The target is glutamate-1-semialdehyde 2,1-aminomutase from the fungus Cryptococcus neoformans var. grubii, or possibly one domain of it.

Target sequence: MKKFDAREEGAISHGRTFNNSPLTMVAGATAMERILTEDALKNLNALGDWMKEEINKMFTSDESPFLMTGLGSINQFHCTLSSNQNQVLDLLFFNLLERGFWITERGLVSLSFAMTEEDVQRFIVASVEATQKVKATLK

Starting binder: QDLLDLLFIRFDPKHSEDVYRRFRQLLRAVDSSGPDDFPATYERNRDALRRARREIPARELRARAQ

Predicted complex (target, then binder):
């Protein structure tokens, strides 16, 4: 069932006004929203932890000049070289962008709820390929 | 930090072929620089790479909205 107004078809704007019984609706809706949000966050954080672990396994195997740190859905690439770290991280950013993944130029990776496990698996592969390319440039 | 530090955006490079071609050419120049030339080659191309980058997400977002 879809109930739409022009705001959802042409522009994103949501009316926040509801004429409901405030005490009953707020209490029930708030409790459900907290439960769903906590479960969604736990799943997203587990996905992020798994992503970090898999990427770091490959970095160790490749003797990569990169390392990933983080907790849950927020992770950070670090350059382990002693010089040009920001330029090297920028090159990683552009090599990931070539492979269809936009992170930040400082190497921050923030998963969103739109990301599936398949998306993260593709990102792991792209990260390994991009860091191998950067390593080859610096050889 | 800023909003970009919290965003992770995936896009399909095929939908942005013209902008992606320029971006790829610039990136190839930097990727082929080698260790001795890399810092200088990156600095010469940094602004052009960043400019080309800014065009890719807008085209990808428009394509996905259809």
């Amino acid at each position: 069932m879809k109930k739409f107004d022009a705001r959802e078809e042409g522009a994103i704007s949501h009316g926040r006004t509801f004429n409901n019984s405030p005490l009953t609706m707020v209490a029930g809706a708030t409790a459900m929203e907290r439960i769903l949000t906590e479960d969604a966050l736990k799943n997203l954080n587990a996905l992020g932890d798994w992503m970090k672990e898999e990427i770091n396994k490959m970095f160790t195997s490749d003797e990569s000049p990169f390392l990933m740190t983080g907790l849950g859905s927020i992770n950070q690439f670090h350059c382990t070289l002693s010089s040009n770290q920001n330029q090297v991280l920028d090159l990683l950013f552009f090599n990931l962008l070539e492979r269809g993944f936009w992170i930040t130029e400082r190497g921050l990776v923030s998963l969103s709820f739109a990301m599936t496990e398949e998306d993260v698996q593709r990102f792991i592969v792209a990260s390994v390929e991009a860091t191998q390319k950067v390593k080859a440039t610096l050889k | 930090q800023d909003l970009l530090d919290l965003l992770f955006i995936r896009f399909d490079p095929k939908h942005s072929e013209d902008v992606y071609r320029r971006f790829r050419q610039l990136l190839r120049a930097v990727d082929s620089s080698g260790p001795d030339d890399f810092p200088a080659t990156y600095e010469r191309n940094r602004d052009a790479l960043r400019r080309a980058r800014r065009e890719i997400p807008a085209r990808e977002l428009r394509a996905r909205a259809q």

The site follows a target helix bearing L91, F94 and L97 alongside acidic D90 and E98, then extends to a loop carrying F101 and W102. The minibinder meets it with two helices and an N-terminal loop. It has 66 residues, so any higher number below belongs to the target. All structures and outcomes here are computed predictions, with nothing measured in an assay. Each trial edits the current lead, the best design so far.

## Trial 1: Positions 9 and 49

Binder I9 rests against target W102, and L49 against F94. Does I9→F + L49→Y enhance predicted affinity?

Result: No, it is greatly diminished, and no reliable complex emerges. The larger rings may not fit. The starting design stays.

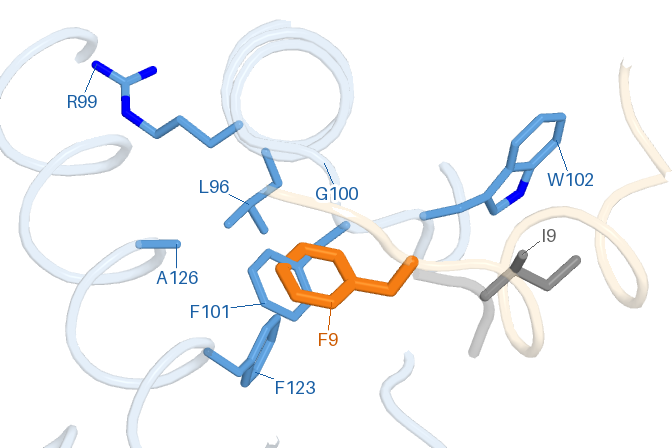
I9→F overlaid on the earlier pose near F101 and W102, with the old side chain gray, the new orange and target residues blue. Each close-up shows one of several predicted models, with close polar atoms joined by dashes; only those that persist from model to model count as bonds in the text.

## Trial 2: Positions 23 and 38

Binder F23 touches F94, L97 and E98, while F38 meets Q87, V88, L91 and L138. Is the target predicted to be bound less tightly after F23→E + F38→M?

Result: Yes, far less tightly, with no dependable placement. Glutamate probably suits neither the hydrophobic surface nor the like charge of E98.

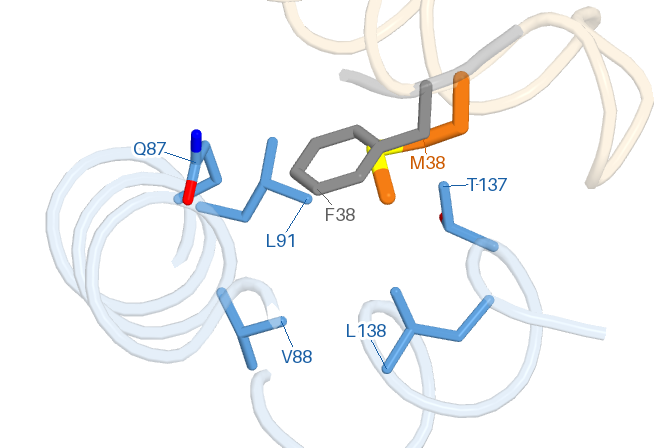
F38→M beside target V88, L91 and L138.

## Trial 3: Positions 39 and 53

In the second helix, P39 grazes N84 and Q87. R53 lies against F93, F94, L97 and W102 and forms a salt bridge with E105. What is the expected outcome of P39→V + R53→A?

Result: Probably much improved binding, so both edits carry forward. V39 meets N84, and A53 retains only F93 and F94. Alanine may relieve crowding, or replacing proline may adjust the helix, but their contributions cannot be separated.

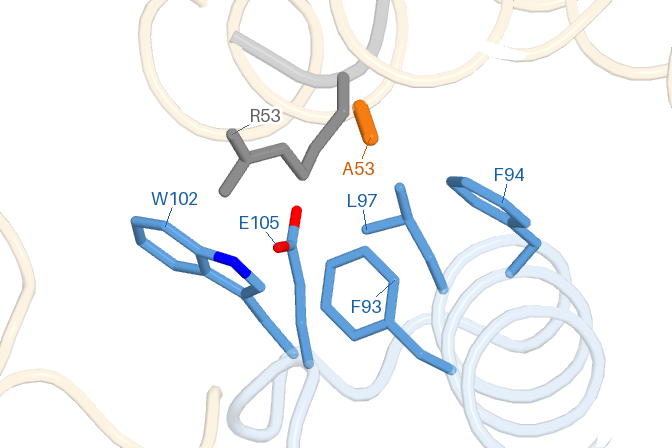
R53→A near target F93, F94 and E105.

## Trial 4: Positions 2, 9 and 30

Binder D2 has no regular partner, I9 now brushes F101, and V30 skims L91 and T137. What's the likely effect of D2→K + I9→R + V30→A?

Result: Likely a large loss in binding. The binder's position becomes uncertain, perhaps because arginine sits poorly along the target's aromatic loop.

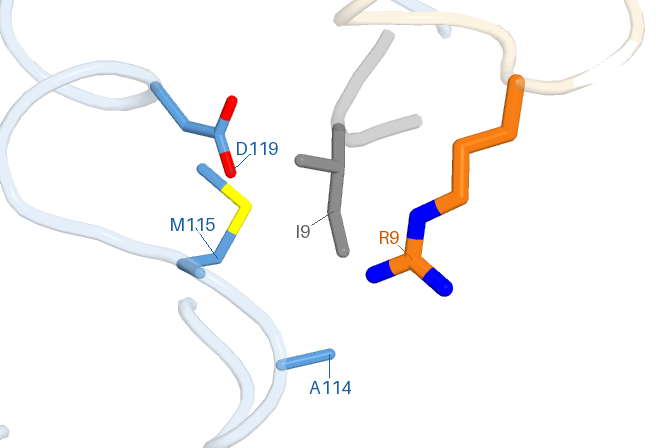
I9→R overlaid on the earlier pose near target M115 and D119.

## Trial 5: Positions 8, 9 and 28

In the binder's loop, F8 lightly touches G100 and F101, and I9 brushes F101. Helical R28 has no steady partner. After F8→L + I9→V + R28→D, how well does the design bind?

Result: Probably better than before, making this the current lead. L8 nestles among F101, V109, M115 and F123, while D28 makes no lasting contact. Backbone hydrogen bonds link L8 to S110, V9 to W102 and F11 to G100. Smaller side chains may let the loop lie close enough to pair like a strand.

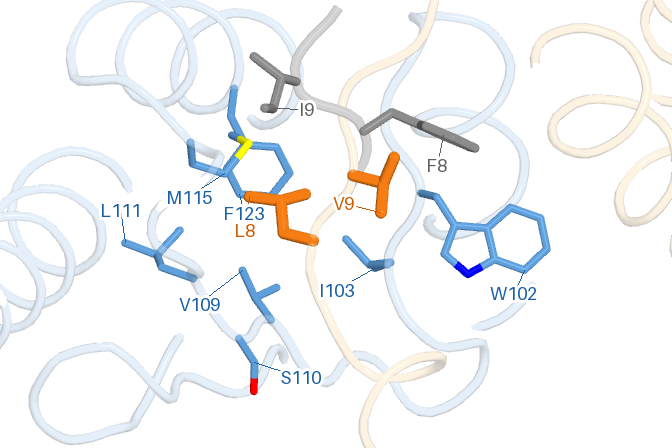
F8→L + I9→V near target W102, V109 and S110, with the old binder overlaid on the new pose.

## Trial 6: Positions 23 and 49

Binder F23 and L49 both touch F94, and F23 also reaches L97 and E98. What's the call on F23→Y + L49→N: keep, cut or indifferent?

Result: Cut; predicted binding worsens sharply, leaving no convincing complex. Both edits add polar groups that may be costly to bury against F94.

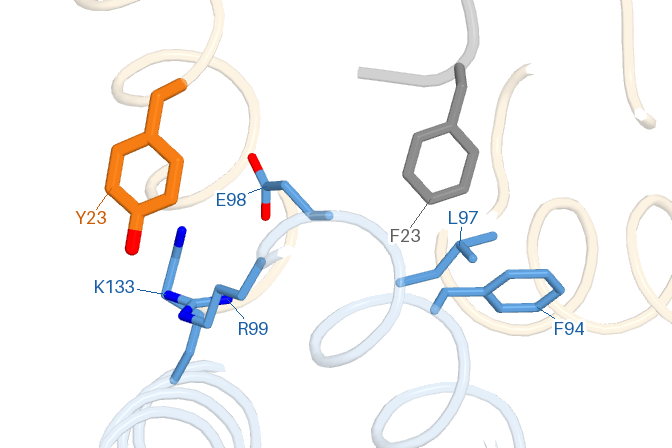
F23→Y overlaid on the earlier pose near target F94, L97 and E98.

## Trial 7: Positions 13 and 35

Two binder loop prolines touch the target, P13 at G100 and P35 at L138 and K139. Does P13→N + P35→L enhance predicted affinity?

Result: No, it falls steeply, and the binder cannot be reliably placed. Proline restricts the backbone, so these loops may lose a useful shape.

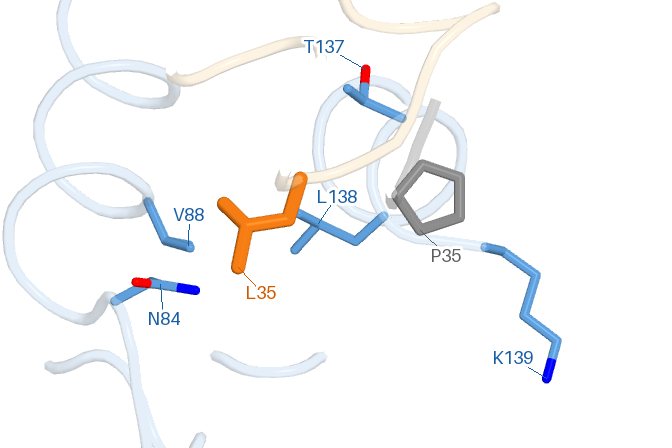
P35→L overlaid on the earlier pose near target L138 and K139.

## Trial 8: Positions 53 and 56

Along the second helix, A53 contacts F94 and I56 contacts L97. Should we expect looser binding after A53→L + I56→R?

Result: Yes, much looser binding is predicted, with no clear arrangement. Leucine may restore crowding, while arginine brings charge to a hydrophobic contact.

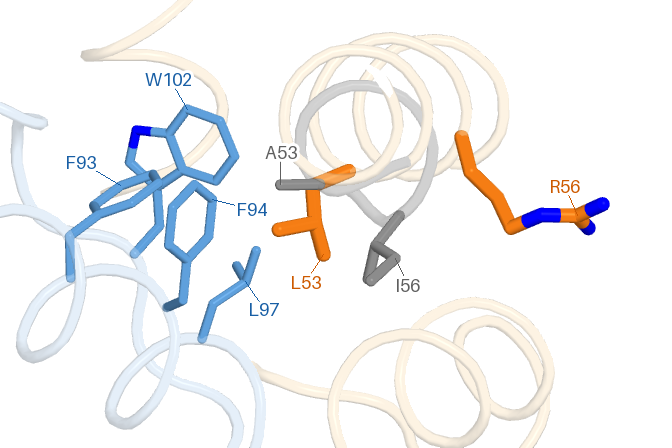
A53→L + I56→R overlaid on the earlier pose near target F94 and L97.

## Trial 9: Positions 42 and 50

Binder Y42 lies against Q87, D90 and F94, hydrogen bonding to D90. R50 touches F94 and forms salt bridges with D90 and E105. What is the expected outcome of Y42→K + R50→K?

Result: Probably greatly diminished binding, without a trustworthy pose. Lysine complements the nearby acids but presumably cannot replace tyrosine's broad ring.

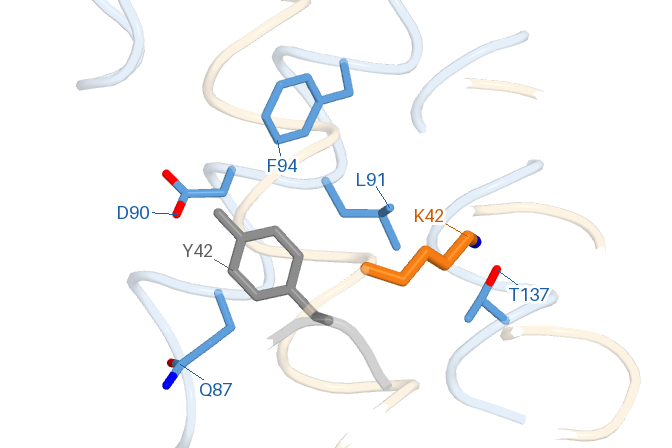
Y42→K overlaid on the earlier pose near target D90 and F94.

## Trial 10: Positions 24, 38 and 42

Binder R24 forms a salt bridge with E98, while F38 and Y42 cover the target helix from Q87 to F94. What's the likely effect of R24→E + F38→T + Y42→R?

Result: Likely a severe loss in binding, and the pose is unresolved. Removing two rings and setting an acid against E98 could each contribute.

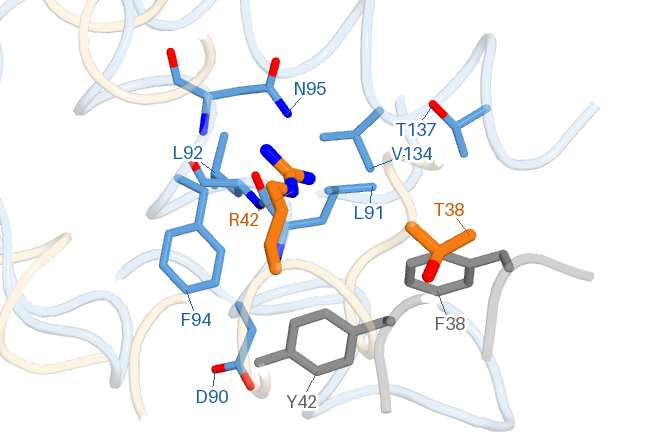
F38→T + Y42→R overlaid on the earlier pose near target D90, L91 and F94.

## Trial 11: Positions 23 and 46

Binder F23 sits against F94, L97 and E98, whereas R46 has no consistent contact. After F23→L + R46→K, how well does the design bind?

Result: Probably better than before, and both edits stay. L23 retains L97 and E98, and K46 remains unengaged. Leucine may fit more easily while staying hydrophobic, though the contacts do not clearly explain the gain.

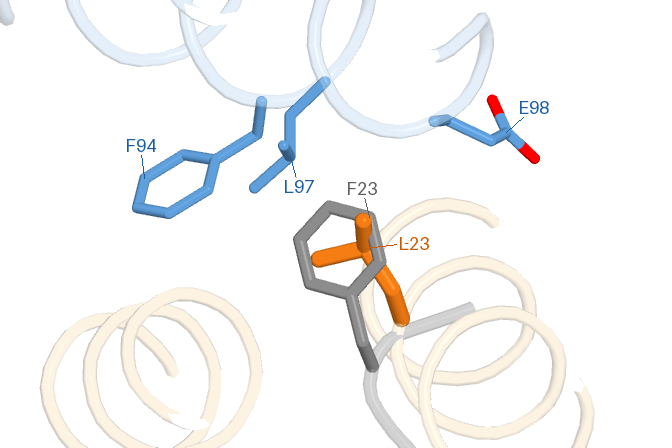
F23→L beside target F94, L97 and E98.

## Trial 12: Positions 4 and 42

Binder L4 makes a backbone hydrogen bond to W102, and Y42 bonds to D90 while touching Q87 and F94. Is L4→N + Y42→G a keep, a cut or indifferent?

Result: Cut; modelled binding worsens greatly. Neither replacement holds a contact, and neighboring E43 loses its hydrogen bond to Q87. Glycine probably leaves a gap and loosens the helix.

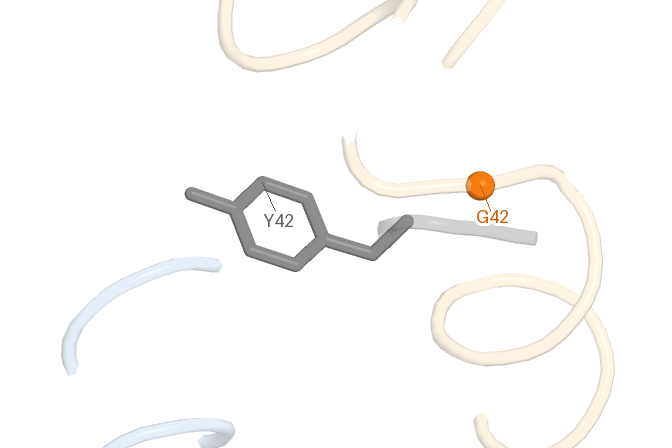
Y42→G, with the old binder overlaid on the new pose and no target residue near enough to draw.

## Trial 13: Positions 24, 43 and 53

Binder R24 pairs with E98, E43 hydrogen bonds to Q87, and A53 touches F94. Does R24→E + E43→A + A53→T enhance predicted affinity?

Result: No, it is diminished. T53 reaches both F94 and L97, but A43 gives up the hydrogen bond and E24 faces a like charge in E98. Those polar losses may outweigh any added packing.

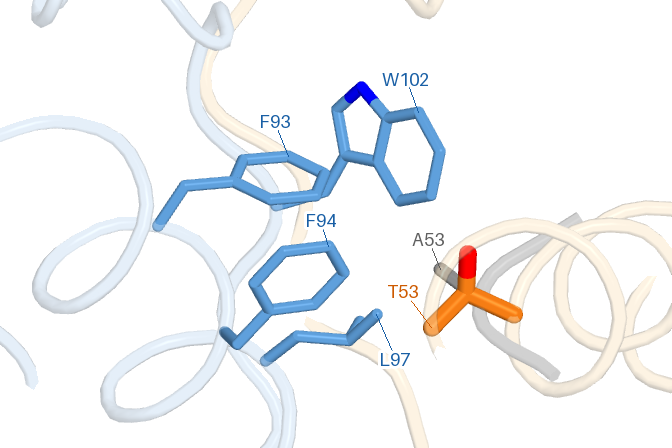
A53→T near target F94 and L97.

## Trial 14: Positions 31 and 38

Binder D31 forms a salt bridge with K133 and a hydrogen bond to T137. F38 contacts V88, L91, T137 and L138. Is the target predicted to be held less tightly after D31→K + F38→W?

Result: No, more tightly, and this becomes the current lead. W38 keeps the old partners and adds N84 and Q87, while K31 lies along K133, A136 and T137. The broader ring may help offset the loss of two salt bridges, D31 to K133 and R50 to D90.

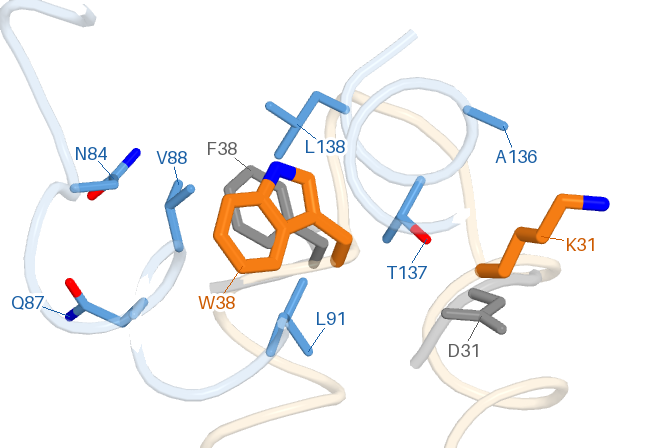
D31→K + F38→W near target N84, Q87, L91 and T137.

## Trial 15: Positions 4, 30 and 49

Binder L4 grazes W102, V30 skims L91 and T137, and L49 rests on F94. What is the expected outcome of L4→E + V30→L + L49→V?

Result: Probably diminished binding. E4 has no steady partner, L30 only brushes L91, and V49 still meets F94. K31 loses K133 and T137, suggesting an unfavorable shift in the first helix.

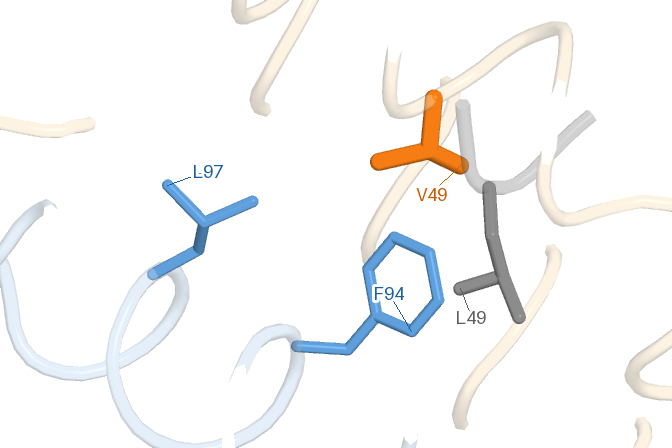
L49→V beside target F94 and L97.

## Trial 16: Positions 6, 35 and 42

Binder L6 lightly touches T104 and S110, P35 meets K139, and Y42 engages Q87, D90 and F94. What's the likely effect of L6→K + P35→L + Y42→Q?

Result: Likely a large loss in binding, with no credible complex. Earlier losses also involve replacing P35 or Y42, making both suspects.

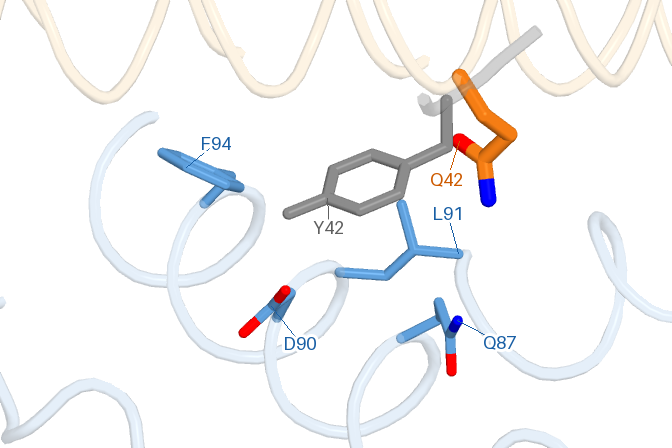
Y42→Q overlaid on the earlier pose near target Q87, D90 and F94.

## Trial 17: Positions 38 and 39

Binder W38 spans the patch around V88, L91 and L138, while V39 now just brushes N84 and Q87. After W38→V + V39→N, how well does the design bind?

Result: Probably far less well. N39 gains a hydrogen bond to Q87, but V38 reaches only L138. The new bond apparently cannot make up for the missing ring.

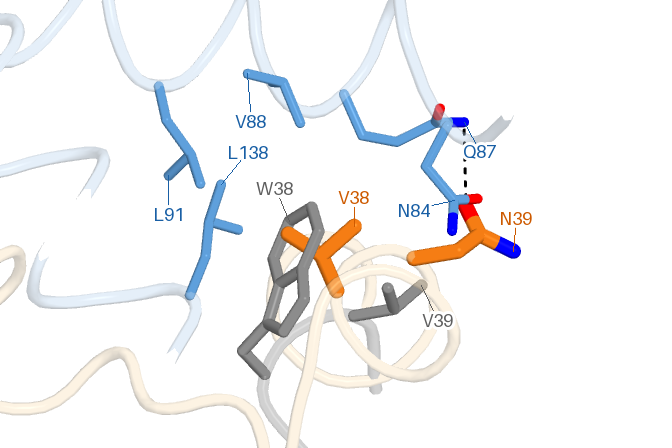
W38→V + V39→N near target Q87, L91 and L138, with the old binder overlaid on the new pose.

## Trial 18: Positions 9 and 11

Binder V9 and F11 pair their backbones with W102 and G100, respectively, and F11 also leans on L97 and W102. What's the call on V9→K + F11→Y: keep, cut or indifferent?

Result: Cut; predicted binding drops sharply. K9 merely grazes G100, and Y11 disengages. The L8 bond to S110 and the R10 salt bridge to D119 also vanish, suggesting that the loop's contacts depend on one another.

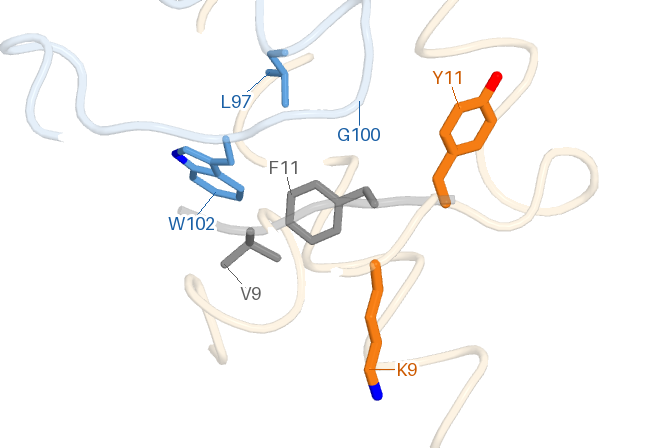
V9→K + F11→Y near target L97, G100 and W102.

## Trial 19: Positions 4 and 9

Binder L4 brushes W102, whose backbone pairs with V9. Does L4→Q + V9→G enhance predicted affinity?

Result: No, it is diminished. Q4 has no stable contact, and G9 only skims G100 and F101. Binder L3 and L7 reach W102, but the backbone bonds to W102 and S110 disappear. Valine favors an extended backbone, which flexible glycine may fail to hold.

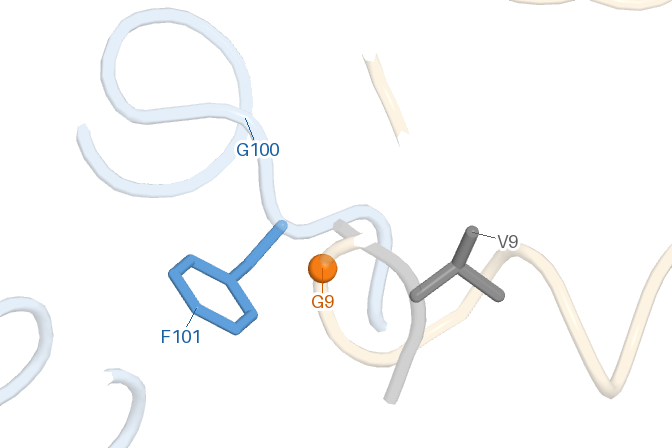
V9→G near target G100 and F101, with the old binder overlaid on the new pose.

## What the target wants

The best design comes from trial 14 and is predicted to bind far better than the start, with a confidently modelled interface. It carries F8→L + I9→V + F23→L + R28→D + D31→K + F38→W + P39→V + R46→K + R53→A.

Final sequence: QDLLDLLLVRFDPKHSEDVYRRLRQLLDAVKSSGPDDWVATYERNKDALRRAAREIPARELRARAQ

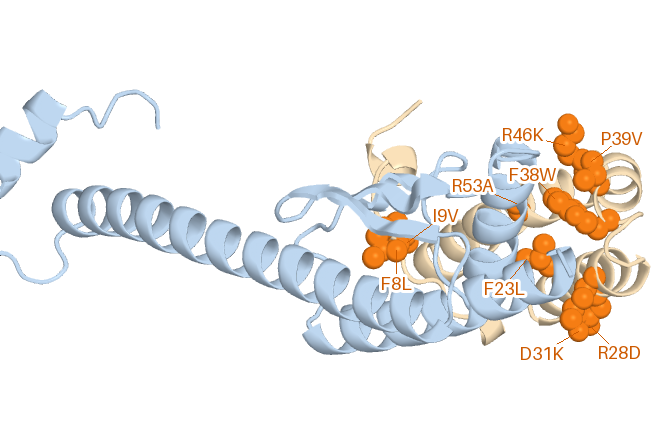
The final complex, with the target pale blue, the binder pale orange and side chains changed from the start as orange spheres.

Every trial combines edits, so preferences at single positions are inferences. The predictions favor hydrophobic cover over target F94 and L97, supplied by binder L23, L27, L49 and I56, with a small alanine at 53. They favor a broad aromatic at 38 and tyrosine at 42, whose ring covers the helix while it hydrogen bonds to D90. In the binder's loop, L8, V9 and F11 combine hydrophobic side chains with backbone pairing. Around the edges, R10, R24 and D28 complement target D119, E98 and K133, respectively.

The predictions discourage polar groups at 23 and 49, added bulk at 53, loss of the rings at 38 and 42, and an acid facing E98. They also favor keeping the loop prolines at 13 and 35, and avoiding charged, aromatic or glycine replacements at 9.